User: Which surface of this bacterial DUF4440 domain-containing protein does the 64-residue minibinder cover?

Target: MKLQTTLTTVLALATGAAEARDPAQDERELLKVEAALCRAFETGDVATLRKSLDARFTLTDSKGTVTDLEQNLAEVAKKDPVYEVFRNHHQKIRLYGDAAVVTGITTLKGHSGKTQFEGDFQFTDTWVYRDGQWKLAASHATRLSK

Starting binder: MSDRERKRRELKELTKQQQRPTDVWDSPEFSRRFGDMPPDDVIEVLIEVAEEREERREERGEEQ

Co-folded model of the target and the binder:
Amino acid sequence: MKLQTTLTTVLALATGAAEARDPAQDERELLKVEAALCRAFETGDVATLRKSLDARFTLTDSKGTVTDLEQNLAEVAKKDPVYEVFRNHHQKIRLYGDAAVVTGITTLKGHSGKTQFEGDFQFTDTWVYRDGQWKLAASHATRLSK
Amino acid sequence: MSDRERKRRELKELTKQQQRPTDVWDSPEFSRRFGDMPPDDVIEVLIEVAEEREERREERGEEQ
Repeated sequence: MKLQTTLTTVLALATGAAEARDPAQDERELLKVEAALCRAFETGDVATLRKSLDARFTLTDSKGTVTDLEQNLAEVAKKDPVYEVFRNHHQKIRLYGDAAVVTGITTLKGHSGKTQFEGDFQFTDTWVYRDGQWKLAASHATRLSK
Repeated sequence: MSDRERKRRELKELTKQQQRPTDVWDSPEFSRRFGDMPPDDVIEVLIEVAEEREERREERGEEQ
């Protein structure tokens, strides 16, 4: 909530709250940051990942293993795995103010050492809006067969 | 106009018909006509439509 002394009210005072964000703006921003995360995984861009993943981020993979922010950043930094293709598609976005749930499919292709992998994963991602940006707080992915 | 530019324009028109830009993914027309498009190209179109809707809302707010 913005302090009243710094910003003279735009509209209805009494709340102290700034104008609610436009849902269309939130949808646009989520699509943009999600695409940037995909590129960051493909390129090994740890700095971008750290900015866009919440400090308490967790990833739950298809085997039920839960990893935290630093574990995921370490994997990217170590380049194991290396993602040759990391693409999200078929997203649906549900907005809940400063939180959002995004579902969709990630198409992956890459390698871990000499082992090649590829597949589609259905995900459910929870995003939070903090400090003027959307950050990914949790990701849960299930590998799709066929 | 290239095939890529034509498909993007056509997809944009389909996307504008949706309640939310992301609903286009569920359109049977999308699967039939645009299913071979790279996901990044699709997402760029969705972002463009969302941006245009934001601009139109701002224009309406100014009129009120």

Advisor: It covers a target helix bearing Arg28, Leu31 and Lys32, and a neighbouring stretch of strand and loop from Arg87 to Ile93. All structures and binding effects here come from computation, not measurement. Each design is compared with the best so far, called the reference, and every change is in the binder.

User: What does Pro21→His do in the second helix?

Advisor: Predicted binding is reduced. Histidine leans on target Glu27, which proline only grazes, and binder Asp23 gains a salt bridge to target Lys92, but binder Thr22 leaves target Leu31. Proline's rigid ring may help position this helix.

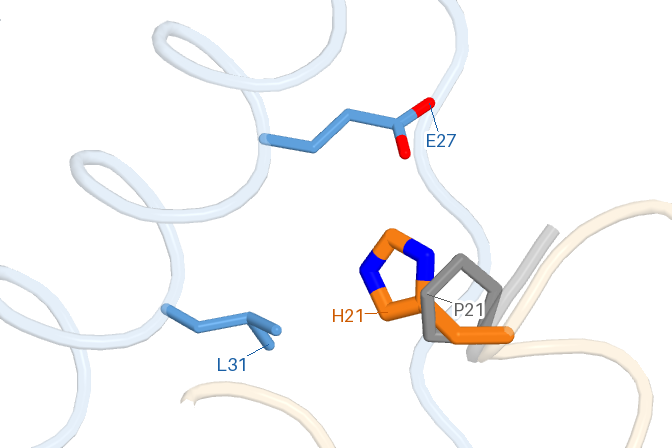
Pro21→His near target Glu27 and Leu31, with the old side chain gray, the new one orange and target residues blue. Here and below, any dashes link polar atoms that lie close in one sampled model; the text counts only contacts that most of the models share.

User: And Pro21→Arg?

Advisor: It scores far below the reference. No reliable binding arrangement emerges, so its contacts are unknown. Both replacements fare worse, which suggests that proline matters for backbone shape.

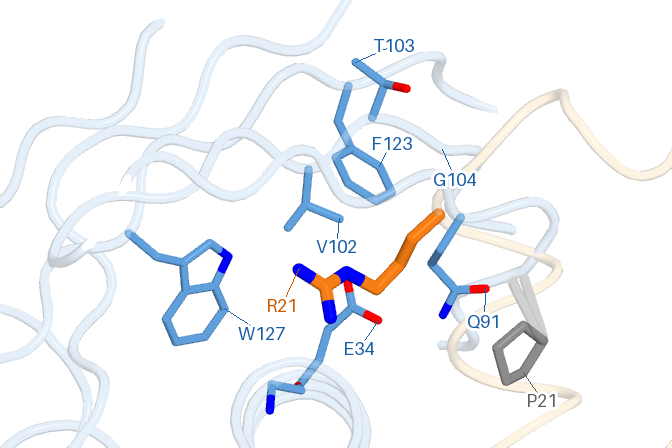
Pro21→Arg laid onto the earlier design's pose, with target residues including Leu30, Glu34 and Gln91.

User: How about Asp40→Tyr, in the fourth helix?

Advisor: This design scores below the reference. Aspartate forms a salt bridge with target Arg87, whereas tyrosine rests against target Arg39. Binder Trp25 also loses its packing against target Gln91. The lost charge pair probably contributes, and a new one between binder Glu51 and target Lys32 does not compensate.

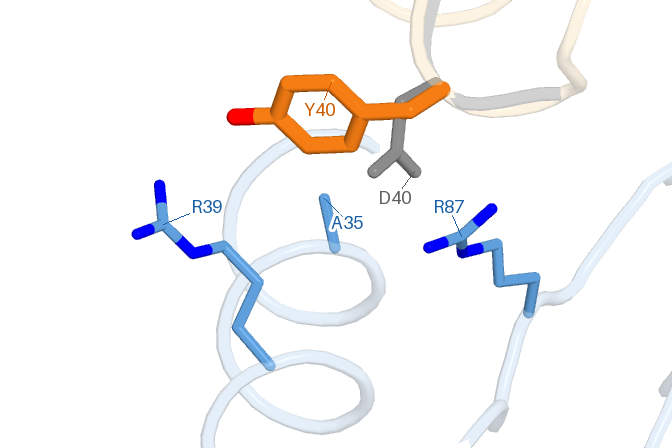
Asp40→Tyr with target Ala35, Arg39 and Arg87.

User: What about Arg56→Glu, further along that helix?

Advisor: Predicted binding is essentially unchanged. Neither side chain keeps in contact with the target, which may be why reversing the charge is tolerated, although binder Asp40 sits less snugly against target Arg87. The starting design remains the reference.

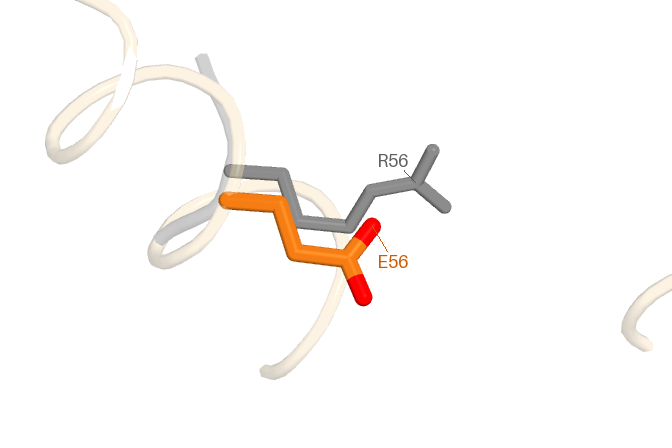
Arg56→Glu, with no target residue close enough to draw.

User: What happens with Trp25→Tyr, in the second helix?

Advisor: Predicted binding is improved, and this becomes the reference. Both rings lie against target His89 and His90, and both side chains hydrogen-bond to Gln91. Tyrosine gives up packing against Gln91 but adds a hydrogen bond to the His90 backbone. Elsewhere, binder Arg20 meets target Glu27 and binder Glu51 pairs with target Lys32, so the gain may have several sources.

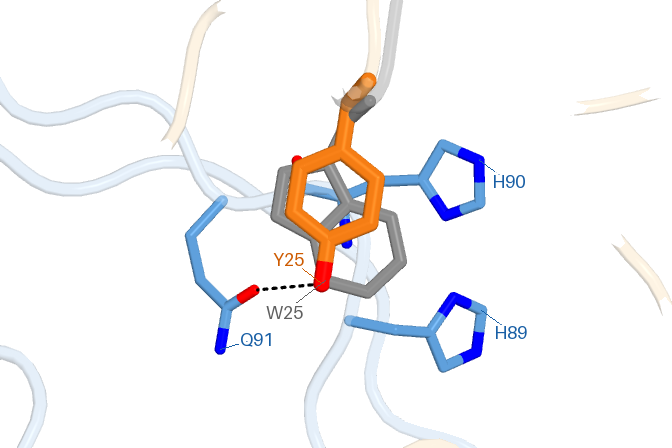
Trp25→Tyr with target His89, His90 and Gln91.

User: How does Glu58→Ala fare in the fourth helix?

Advisor: It scores about level and is not kept. Neither residue steadily touches the target, so there is probably little to lose. Binder Ile47 gains contact with target Arg28, without evident benefit.

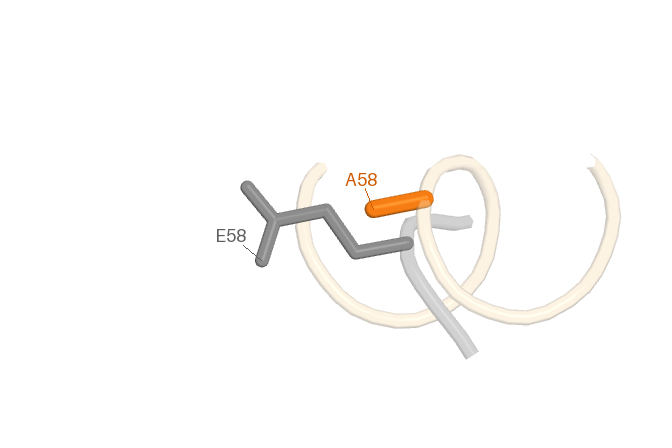
Glu58→Ala, with no target residue within drawing range.

User: And its neighbour, Arg57→Asp?

Advisor: There is little difference in predicted binding, and arginine stays. In this reference it only skims target Asp22 and Ala24. Aspartate puts a negative charge near Asp22, and binder Thr22 loses target Leu31. Like charges should repel, but perhaps water screens them at this edge of the interface.

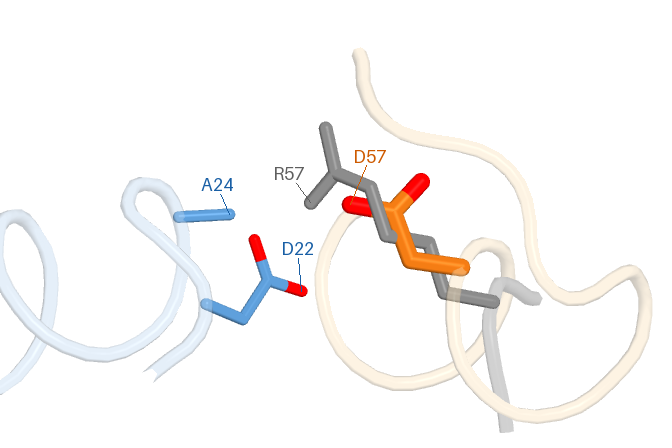
Arg57→Asp with target Asp22 and Ala24.

User: What does Leu46→Tyr do, midway along that helix?

Advisor: Predicted binding is sharply reduced. Leucine lightly touches target Leu31, while the tyrosine design cannot be placed with confidence. A larger, more polar ring might crowd the interface or disturb the binder's fold, but the contacts do not settle this.

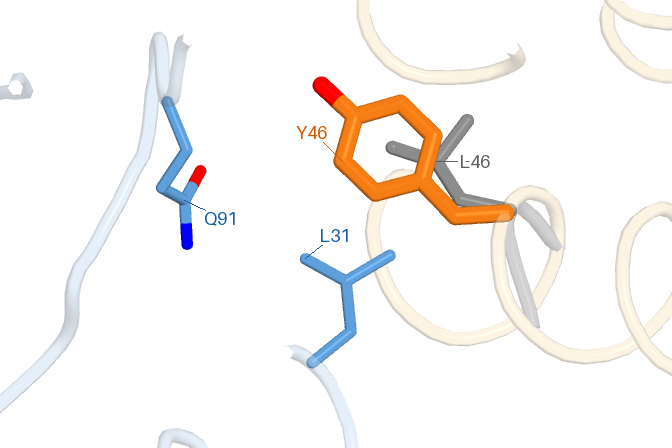
Leu46→Tyr with target Leu31 and Gln91.

User: What about Tyr25→Ser?

Advisor: The design falls far below the reference, with no dependable model of the complex. Serine keeps a hydroxyl but is probably too short to replace tyrosine's hydrogen bonds to target His90 and Gln91, and it has no ring to cover His89 and His90.

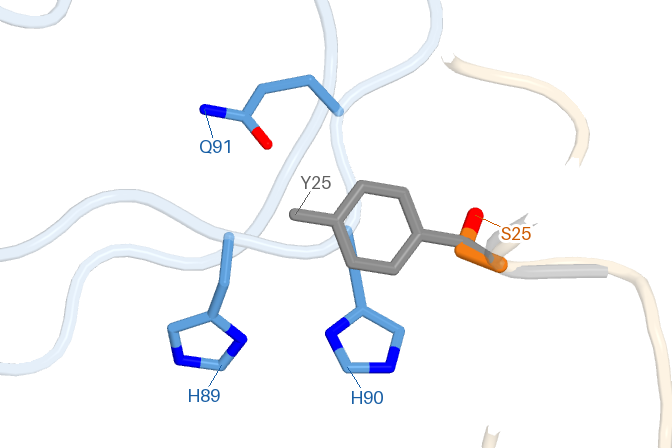
Tyr25→Ser laid onto the earlier design's pose, with target His89, His90 and Gln91.

User: How does Thr22→Tyr do in the second helix?

Advisor: Predicted binding holds about steady, and threonine stays. Threonine touches target Leu31. Tyrosine instead lies against target Glu27, Lys92 and Ile93, hydrogen-bonding to Glu27 and the Ile93 backbone. However, binder Arg20 loses its own bond to that backbone, and binder Glu54 loses its salt bridge to target Arg28. The gains and losses seem to cancel.

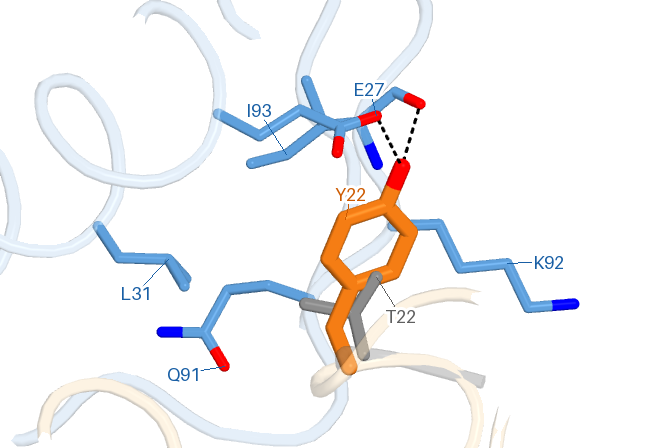
Thr22→Tyr with target Glu27, Leu31, Lys92 and Ile93.

User: And Pro39→Asn, early in the fourth helix?

Advisor: It scores below the reference. Proline sits against target Arg87 and His89, while asparagine keeps only Arg87. Binder Tyr25 loses its hydrogen bond to target Gln91, and binder Thr22 and Asp40 lose packing too. Proline's compact ring may seat this whole region.

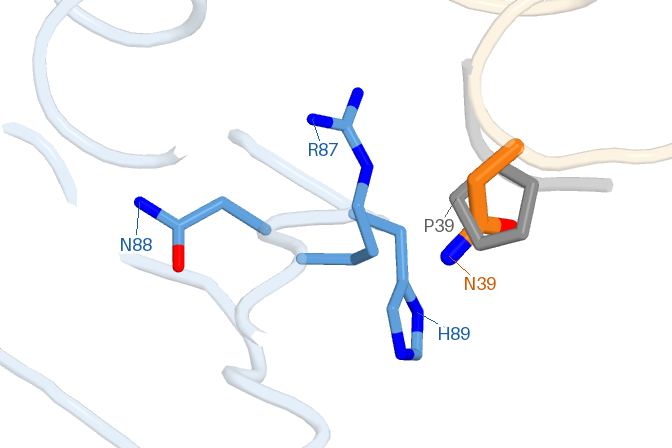
Pro39→Asn with target Arg87, Asn88 and His89.

User: What happens with Ala50→Leu, in the same helix?

Advisor: Predicted binding is greatly improved, making this the reference, with Tyr25 carried along. Alanine reaches only target Arg28, whereas leucine spans Ala24, Glu27 and Arg28. It probably fills spare room, since even charged residues have carbon stems that suit a nonpolar neighbour. Binder Leu46, Ile47 and Glu54 gain contact with target Leu31, Arg28 and Ala24 respectively, although binder Arg20 and Thr22 let go of that target helix.

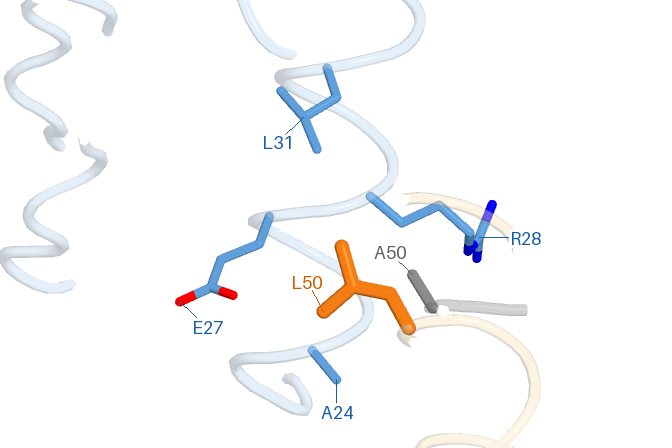
Ala50→Leu with target Ala24, Glu27, Arg28 and Leu31.

User: What does Tyr25→Trp do in this setting?

Advisor: The two designs score about the same, so tyrosine stays. Both residues now contact target His89, His90 and Gln91 and hydrogen-bond to Gln91, though with tryptophan binder Thr22 loses its contact there. Tyrosine's bond to the His90 backbone is absent from this reference, which may explain why its earlier advantage disappears.

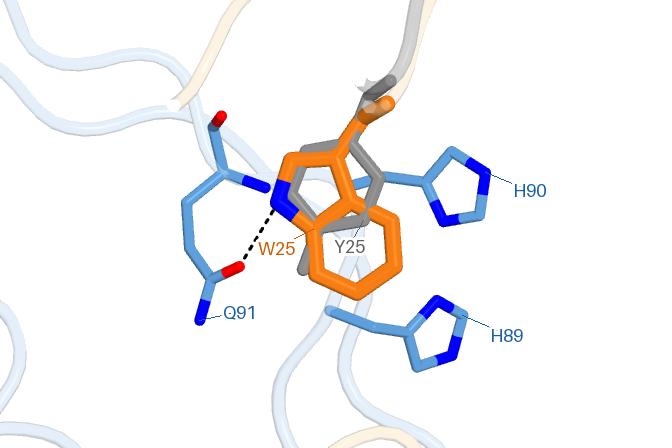
Tyr25→Trp with target His89, His90 and Gln91.

User: How about Thr22→Lys?

Advisor: Predicted binding is greatly reduced. Threonine rests against target Gln91 here, and the lysine design has no trustworthy placement. Since bulky tyrosine is tolerated in an earlier reference, positive charge near target Lys92 is a likelier cause than size alone.

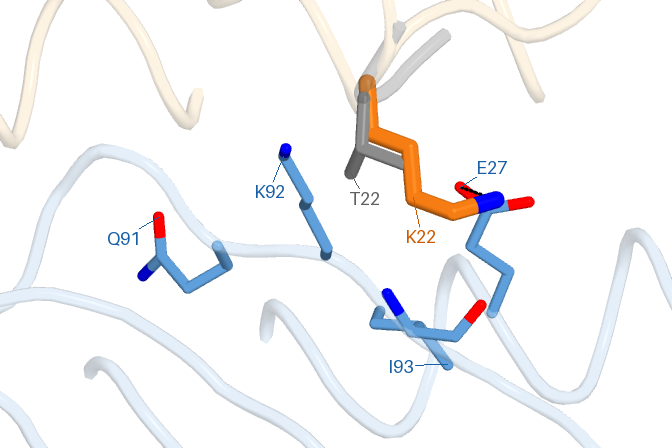
Thr22→Lys with target Glu27, Gln91, Lys92 and Ile93.

User: And Phe30→Ser, in the third helix?

Advisor: This scores far below the reference and yields no convincing complex. Phenylalanine only brushes target His90, so that contact hardly explains the drop. The ring may instead support the binder's own fold.

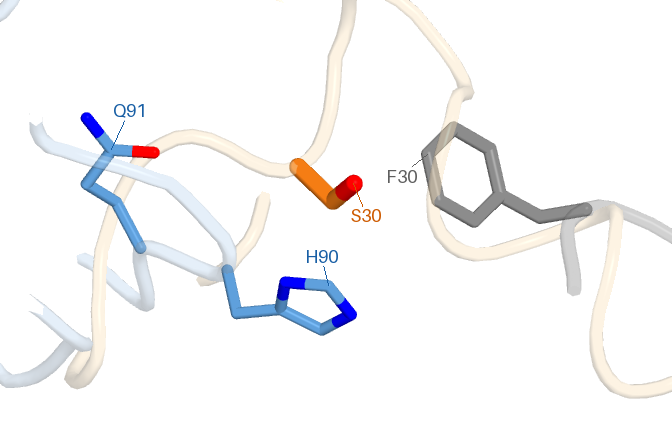
Phe30→Ser laid onto the earlier design's pose, with target His90 and Gln91.

User: What about Arg57→Lys?

Advisor: Predicted binding is effectively unchanged, and arginine is retained. In this reference it lies against target Asp22 and forms a salt bridge with it. Lysine, also long and positive, does the same.

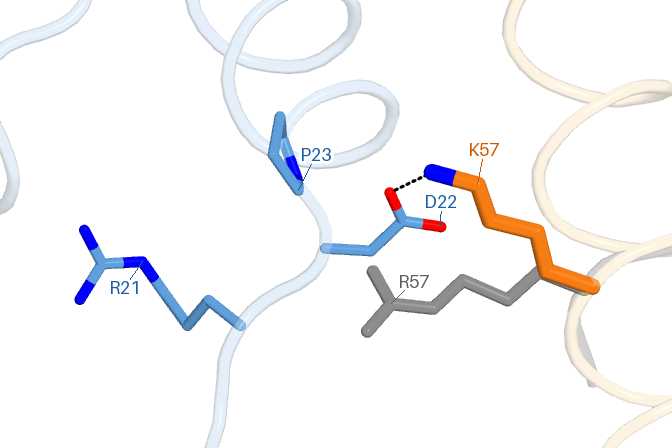
Arg57→Lys with target Arg21, Asp22 and Pro23.

User: How does Ile47→Trp fare in the fourth helix?

Advisor: It lands far below the reference. Isoleucine nestles among target Arg28, Leu31 and Lys32, but tryptophan keeps only Arg28. Binder Glu51 loses its salt bridge to target Lys32, and binder Glu54 its packing against target Ala24 and Arg28. The large ring probably props the helices apart.

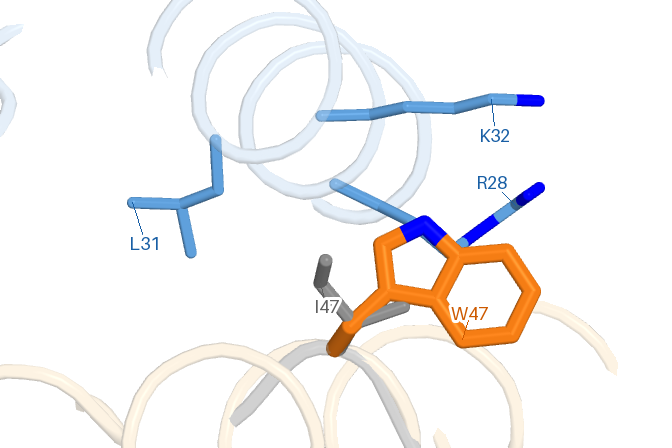
Ile47→Trp with target Arg28, Leu31 and Lys32.

User: And Ile43→Leu, one turn earlier?

Advisor: It scores roughly level and is not carried forward. Isoleucine just reaches target Leu31, Asn88 and Gln91. Leucine settles against Leu31, but binder Ile47 loses that same partner, so contact seems to be transferred with no net gain.

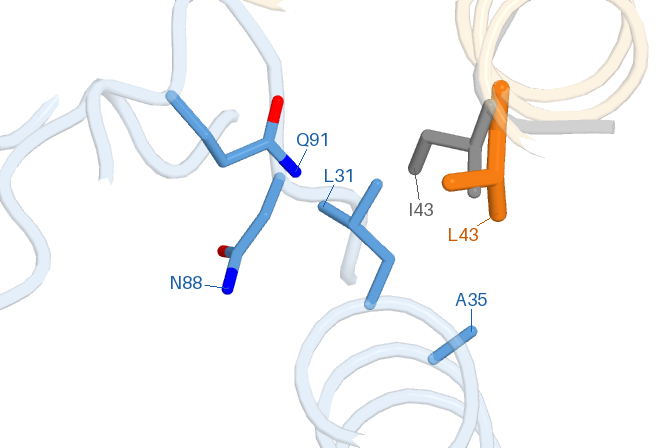
Ile43→Leu with target Leu31, Ala35, Asn88 and Gln91.

User: What does Glu54→Trp do in that helix?

Advisor: Predicted binding is reduced. Glutamate lies along target Ala24, Gln25 and Arg28, forming a salt bridge with Arg28. Tryptophan touches target Asp22, Gln25 and Arg28 but is uncharged, and its shifted packing apparently cannot replace what glutamate provides.

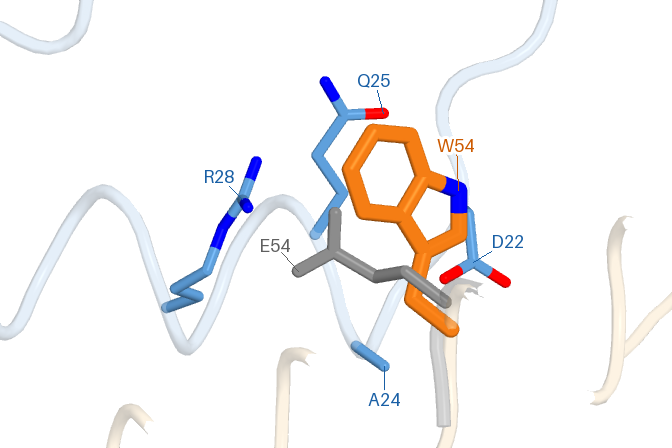
Glu54→Trp with target Asp22, Ala24, Gln25 and Arg28.

User: Which design is best overall?

Advisor: The one carrying Trp25→Tyr and Ala50→Leu. It scores far above the start, and its interface is predicted with confidence.

Final binder: MSDRERKRRELKELTKQQQRPTDVYDSPEFSRRFGDMPPDDVIEVLIEVLEEREERREERGEEQ

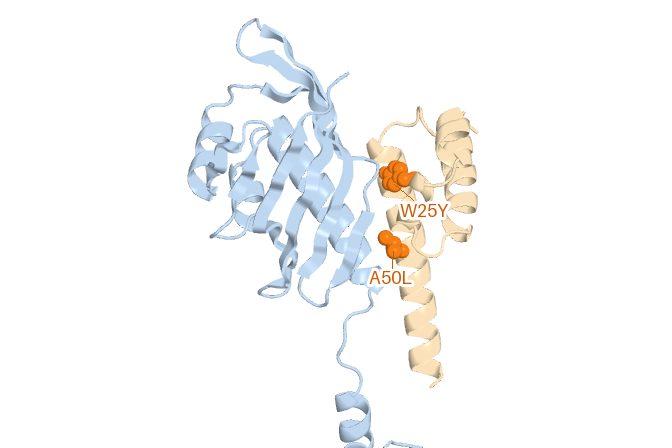
The final complex, with the target pale blue, the binder pale orange and the side chains from Trp25→Tyr and Ala50→Leu as orange spheres.

User: What does this target want from a binder?

Advisor: The predictions favor medium-sized nonpolar side chains against the target helix. Binder Leu50 brings the largest gain, covering target Ala24, Glu27 and Arg28, while binder Leu46 and Ile47 meet target Leu31. Over target His89 to Gln91, they favor an aromatic residue at binder position 25, either tyrosine or tryptophan, with binder Pro39 against target Arg87 and His89.

Around these patches, the modelled interface pairs opposite charges: binder Asp40 with target Arg39 and Arg87, and binder Glu54 with target Arg28. Binder Asp26 and Glu51 pair with target Lys92 and Lys32 respectively, though no change tests them. Binder positions 56 to 58 tolerate the changes tried, and position 43 accepts leucine.

In the binder, the predictions argue against large rings at 46 and 47, aromatics in place of the acids at 40 and 54, serine at 25 and lysine at 22. They also favor keeping Pro21 and Phe30, which appear to matter despite hardly touching the target.